Interviewer: Which surface does this minibinder cover on TtgW, a putative HTH-type transcriptional regulator from Mycobacteroides?

The target sequence is: MTPEAREQIVDAAAKLFAEQGIYATSMAQIAKTAGISRAWLYRNFDGRDPIVQAALARYSGQAAAMLTDADRRERSVEQAVIAVFCHLVTHGRRQRYIPEALAADPASVIGPAVIELQRYLVEQRAVLPEIQGRIAAEAIARLILSAITTTSITIDFDDPEAVAAFAQQILPRLLTAH

The 64-residue starting binder is: NFAATYVRENTPRIRRSPGSRERQLAFADDLARFAERRARQTGDEAERRENLRAIDELRRAIRS

Predicted starting complex, target first:
């Protein structure tokens, strides 16, 4: 089965999950939205849960894709990481399934995110030494996760301007070499 | 099994990432170390094998 076929299924499912949640989304609806038969869908995925995991994997990989794009736009590392933070928090909180799916197994989600971000900071942009880059990546990944999954009593993470103000105050401190 | 799923869903992007093939393979090695750590925490040998299989597929894609 081609990677393109899986991408079509995952894209259709993520759209439905974002709009109506996991519970309200059937395999039949996913097949119809993707423009494929249910039999074809089941050849690619053995049920809805693997599709949820694939959608979450695509969402969590968006940070690395955005960091690459920010390089082409010649943004500073600070500006690129702030942009990623704001995008993931705002879009993650707007999609009905993302907070719940992230909270179900955060240790599994954080691992790849930290690896991608530390290599961006230490290897690609070379702005932090290895130990500091590891710590910064861990801290930033955990801040993003908690901002998506947990209600704050002092900051309205559903307001993109409040998210941006938070990121602008905190993230530069984590990205400064010492 | 999130680690294997992450690798599968992101292999095309990882292949196209900036940097040398050596750096891309080092990234795959980092993912393998993470997968081994998770397997030690969970005791799940089948998960470990599936994760390492997915990472080997990534390595082959980088080298092709």
């Amino acid at each position: 089965m081609t990677p393109e076929a899986r991408e079509q299924i995952v894209d259709a499912a993520a759209k439905l999950f974002a709009e109506q949640g996991i519970y309200a989304t059937s395999m039949a609806q996913i097949a119809k939205t993707a423009g494929i038969s249910r039999a074809w869908l089941y050849r690619n995925f053995d049920g809805r849960d693997p599709i949820v995991q694939a959608a979450l994997a695509r969402y969590s990989g968006q940070a690395a894709a955005m960091l690459t794009d920010a390089d082409r736009r010649e943004r500073s590392v600070e500006q690129a990481v702030i942009a990623v933070f704001c995008h993931l928090v705002t879009h993650g909180r707007r999609q009905r399934y993302i907070p719940e799916a992230l909270a179900a197994d955060p240790a599994s989600v954080i691992g790849p995110a930290v690896i991608e971000l530390q290599r961006y900071l230490v290897e690609q942009r070379a702005v932090l030494p290895e130990i500091q880059g590891r710590i910064a990546a861990e801290a930033i990944a955990r801040l993003i996760l908690s901002a998506i999954t947990t209600t704050s009593i002092t900051i309205d993470f559903d307001d993109p301007e409040a998210v941006a103000a938070f990121a602008q105050q905190i993230l530069p401190r984590l990205l400064t070499a010492h | 099994n999130f680690a294997a799923t992450y690798v599968r869903e992101n292999t095309p992007r990882i292949r196209r990432s900036p940097g040398s093939r050596e750096r891309q393979l080092a990234f795959a090695d980092d993912l393998a170390r993470f997968a081994e750590r998770r397997a030690r925490q969970t005791g799940d040998e089948a998960e470990r094998r599936e994760n390492l299989r997915a990472i080997d597929e990534l390595r082959r894609a980088i080298r092709s």

Designer: It covers a mostly helical surface, chiefly target residues Gln53 to Thr68 and Asp105 to Arg119, using its first two helices and the loop between them. All structures and binding changes here come from computational prediction, not from experiments. Each trial makes one swap in the parent, the best design so far.

Interviewer: What does Phe34→Lys do in the binder's second helix?

Designer: It scores far below the parent. Phe34 lies against the target's Ser108, Gly111, Pro112 and Ile115, whereas the lysine variant cannot be placed reliably. This largely nonpolar patch probably accommodates a charge poorly.

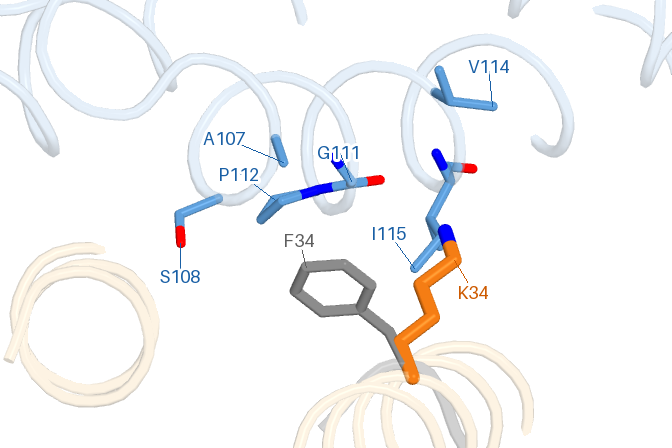
Phe34→Lys is overlaid on the parent's pose, with the old side chain gray, the new one orange and target residues, including Pro112 and Ile115, blue. Throughout, dashed lines are the polar contacts of just the one model drawn; the text goes by what most predictions agree on, which may be fewer bonds.

Interviewer: And Glu9→Lys, in the first helix?

Designer: That is predicted to diminish binding sharply. Glu9 forms salt bridges with the target's Arg6 and Arg58, and with lysine no dependable binding arrangement emerges. Repulsion between positive charges is the likely cause.

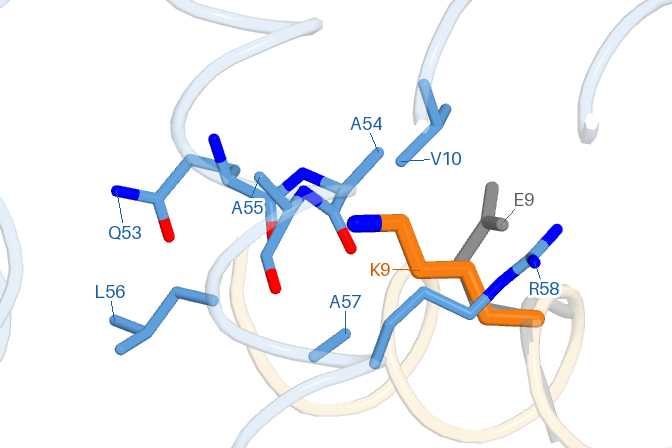
Glu9→Lys is overlaid on the parent's pose near target Ala54, Ala57 and Arg58.

Interviewer: How does Ala26→Leu fare in the second helix?

Designer: It ranks level with the parent and is not kept. Alanine only grazes the target's Arg119, and leucine merely brushes that residue and Glu123, so the added bulk seems to find little to hold.

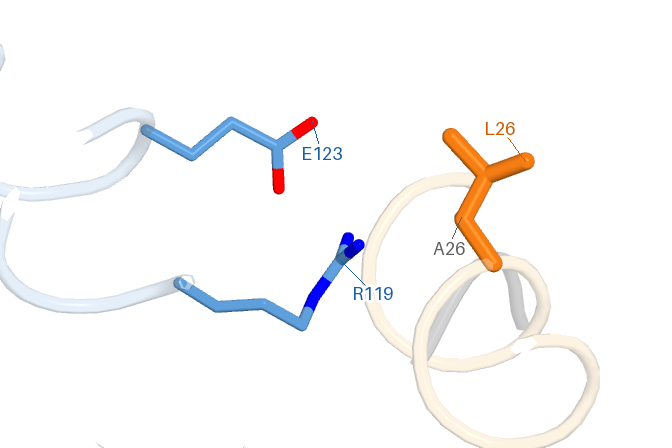
Ala26→Leu is shown with target Arg119 and Glu123.

Interviewer: What about Arg38→His, farther along that helix?

Designer: The swap is predicted to be tolerated, without gain, so arginine stays. A salt bridge to the target's Asp105 gives way to contact with its Ala107, suggesting that the bridge is replaceable.

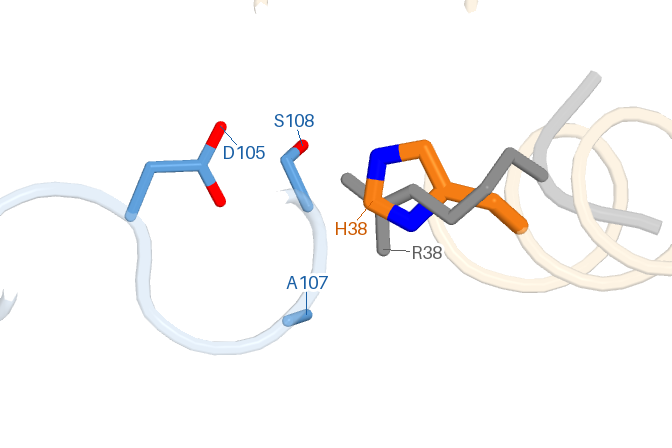
Arg38→His appears beside target Asp105, Ala107 and Ser108.

Interviewer: And Phe27→Asp, also in the second helix?

Designer: It scores about the same, leaving the parent unchanged. The ring rests on target Ile115, Glu116 and Arg119. Aspartate keeps only Arg119 but forms a salt bridge with it, while binder Arg23 loses its backbone hydrogen bond to that residue. Gains and losses may cancel.

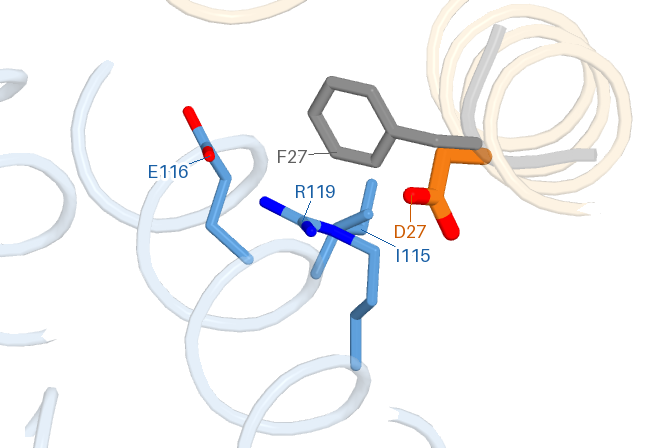
Phe27→Asp is shown with target Ile115, Glu116 and Arg119.

Interviewer: What happens with Ala3→Val in the first helix?

Designer: It ranks better and becomes the parent. Alanine has no lasting target contact, and valine just skims the target's Ser108. Elsewhere, binder Asn1 gains a backbone hydrogen bond to target Gln53 and binder Arg38 meets target Ala107, though binder Glu9 loses its packing against target Arg58. The benefit may come indirectly, from how the binder settles.

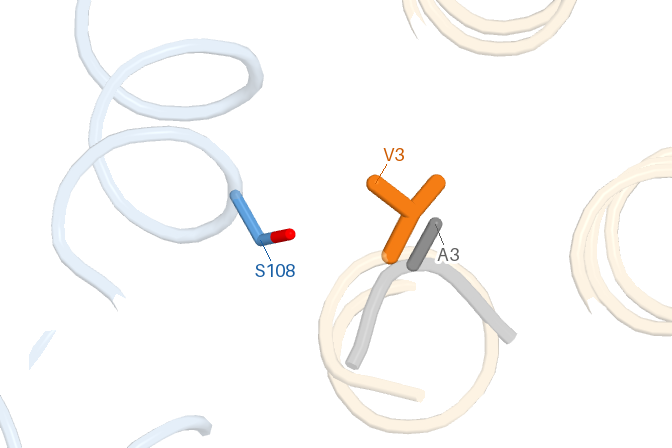
Ala3→Val appears beside target Ser108.

Interviewer: How about Phe34→His in the second helix?

Designer: It is computed to be unfavorable. Histidine retains the target's Gly111 and Ile115 but loses Pro112, and binder Arg38 lets go of target Ala107 and Ser108. Together with the lysine trial, this suggests that the patch prefers a nonpolar ring.

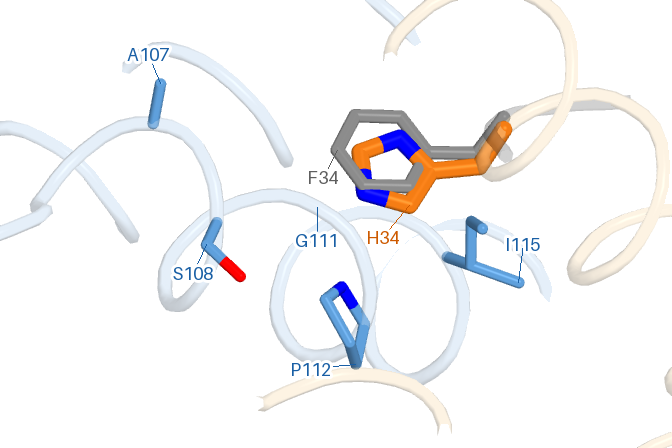
Phe34→His is shown with target Gly111, Pro112 and Ile115.

Interviewer: What does Phe2→Leu do at the start of the first helix?

Designer: It scores below the parent. Phe2 nestles among target Leu56, Ala57, Ser108, Val109 and Pro112. Leucine picks up target Gln53 but misses Leu56, Ala57 and Pro112, so although hydrophobic, it seems too small to span the site.

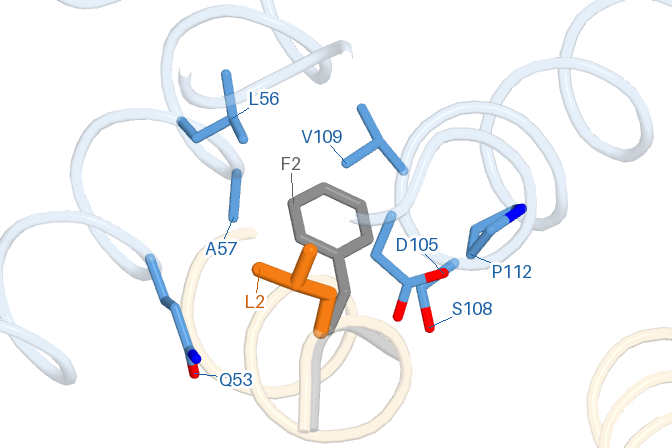
Phe2→Leu appears among target Gln53, Leu56, Ala57, Val109 and Pro112.

Interviewer: And Asn10→Phe, in the same helix?

Designer: That is predicted to be very damaging. Asparagine hydrogen-bonds to the backbone of target Ala57, which a phenylalanine side chain cannot do, and the ring finds no stable contact instead. Binder Tyr6 also loses target Ser60 and Gly61, and binder Asn1 loses its hydrogen bond. The small polar side chain may help seat the helix.

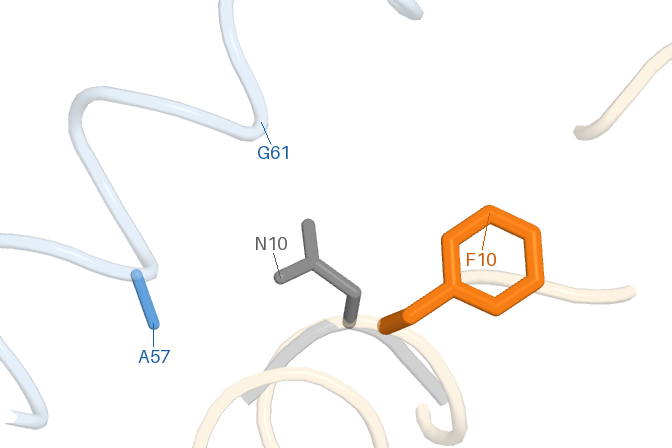
Asn10→Phe is shown with target Ala57 and Gly61.

Interviewer: What about Pro18→Leu in the loop?

Designer: It ranks alongside the parent, so proline stays. Proline leans on the target's Thr68, while leucine only grazes its Gln124. The Thr68 contact therefore looks dispensable.

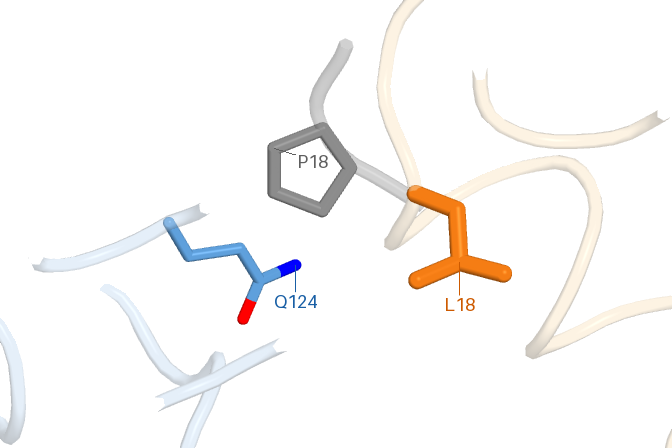
Pro18→Leu appears near target Gln124, with the parent overlaid on the new pose.

Interviewer: How does Arg13→Asp fare in the first helix?

Designer: It is predicted to diminish binding. Arginine contacts target Ala65 and forms a salt bridge with target Glu116. Aspartate hardly reaches Ala65 and loses the bridge, so both its shorter length and its negative charge probably count against it.

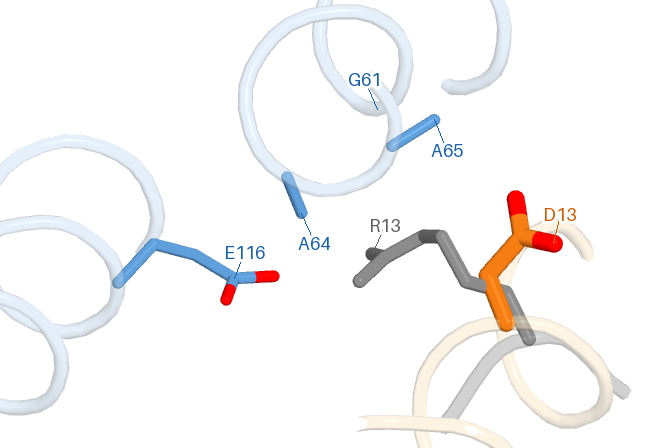
Arg13→Asp is shown with target Ala64, Ala65 and Glu116.

Interviewer: And Leu31→Phe in the second helix?

Designer: It is computed to be neutral and is not carried forward. Leucine touches the target's Pro112, and phenylalanine adds its Ile115. There appears to be room for a ring, but extra contact need not mean a better design.

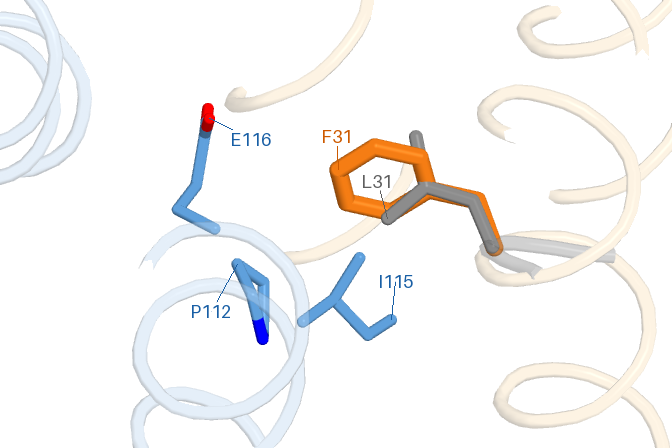
Leu31→Phe appears beside target Pro112, Ile115 and Glu116.

Interviewer: What happens with Pro18→Gln in the loop?

Designer: This trial ranks far worse. The parent's proline meets target Thr68, but the variant's placement is too uncertain to assign contacts. Since leucine is tolerated, losing proline is not enough to account for this, and the contacts leave it unexplained.

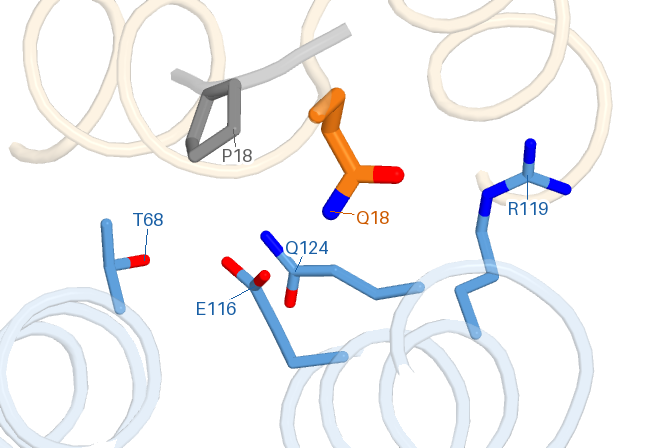
Pro18→Gln is overlaid on the parent's pose near target Thr68, Arg119 and Gln124.

Interviewer: How about Phe2→Met in the first helix?

Designer: Methionine scores below the parent. It keeps most of the ring's partners and adds target Gln53, but loses target Pro112, as leucine does here. Binder Arg38 also leaves target Ala107. A flexible chain may fill the site less well than a flat ring.

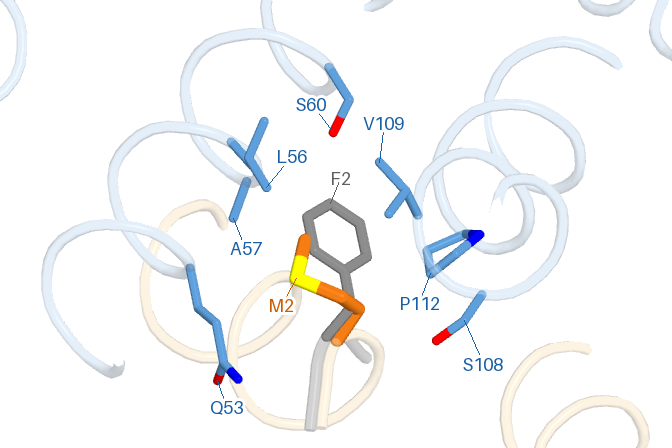
Phe2→Met appears among target Gln53, Leu56, Val109 and Pro112.

Interviewer: And Phe2→Trp?

Designer: It is computed to be strongly unfavorable. Tryptophan touches the same target residues as phenylalanine, yet binder Glu9 loses its salt bridge to target Arg58, binder Asn1 its hydrogen bond to target Gln53, and binder Arg38 its contact with target Ala107. The larger ring may nudge the binder out of position.

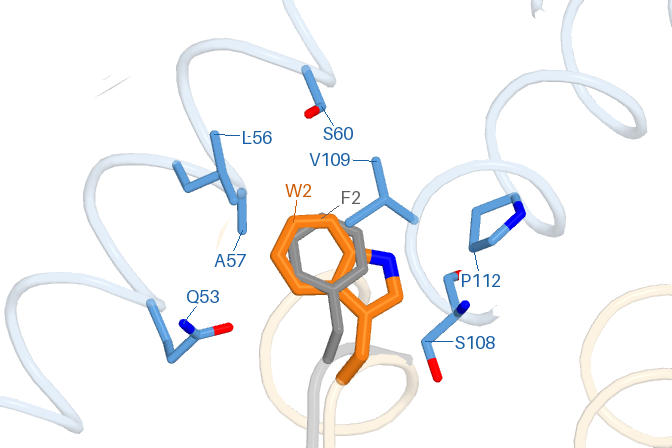
Phe2→Trp is shown with target Leu56, Ala57, Ser108, Val109 and Pro112.

Interviewer: What does Thr5→Ala do in the same helix?

Designer: It is predicted to boost binding and joins Val3 in the parent. Threonine touches target Gln53 and Ala54 and hydrogen-bonds to Gln53, whereas alanine simply rests against Gln53. Binder Asn1 loses its hydrogen bond too, while binder Phe34 gains target Ser108. Alanine's small size and preference for helices may outweigh the lost bonds.

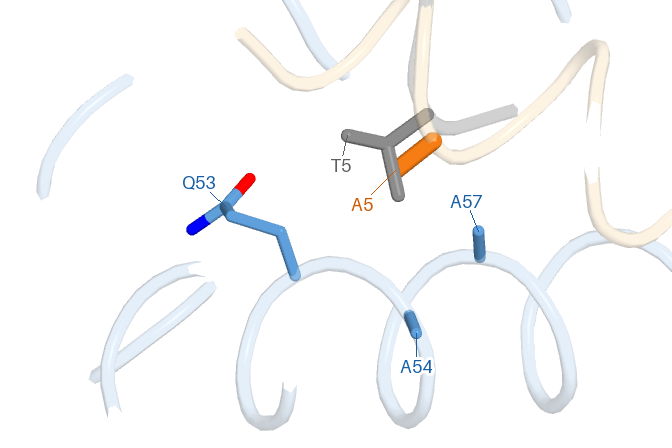
Thr5→Ala appears beside target Gln53, Ala54 and Ala57.

Interviewer: How does Phe27→Leu fare in the second helix?

Designer: The swap is predicted to be advantageous and is kept. Leucine retains target Glu116 and Arg119 but gives up Ile115, which binder Phe34 now contacts. Given that aspartate is tolerated in an earlier parent, the ring seems unnecessary, and leucine may let its neighbors fit better.

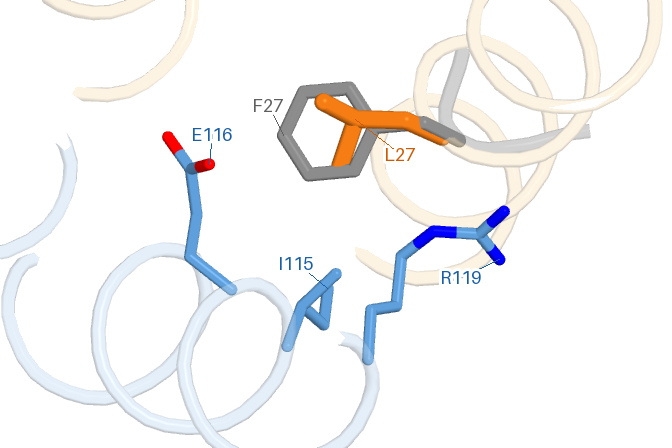
Phe27→Leu is shown with target Ile115, Glu116 and Arg119.

Interviewer: Which design ranks best overall?

Designer: The one combining Ala3→Val, Thr5→Ala and Phe27→Leu. It scores far above the start, and its interface is predicted with confidence.

Its sequence is: NFVAAYVRENTPRIRRSPGSRERQLALADDLARFAERRARQTGDEAERRENLRAIDELRRAIRS

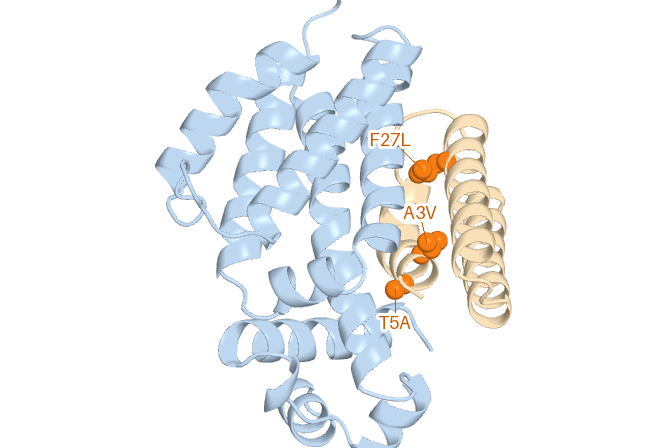
The final complex shows the target in pale blue and the binder in pale orange, with orange spheres for the side chains changed by Ala3→Val, Thr5→Ala and Phe27→Leu.

Interviewer: What does this target want from a binder?

Designer: The predictions favor phenylalanine at binder positions 2 and 34, both against the largely nonpolar surface around target Pro112. They also favor binder Glu9 opposite target Arg6 and Arg58, binder Arg13 opposite target Glu116, and binder Asn10 bonding to the target's backbone. Binder Tyr6 and Asp30 contact target Glu116 and Arg119 respectively, but no trial tests them.

Around that core, the binder ranks better with valine at 3, alanine at 5 and leucine at 27, while positions 26, 31 and 38 tolerate the swaps tried. The predictions argue against reversing the charge at 9 or 13, placing a polar side chain at 34, a bulky ring at 10 or glutamine at 18, and making position 2 smaller, more flexible or larger.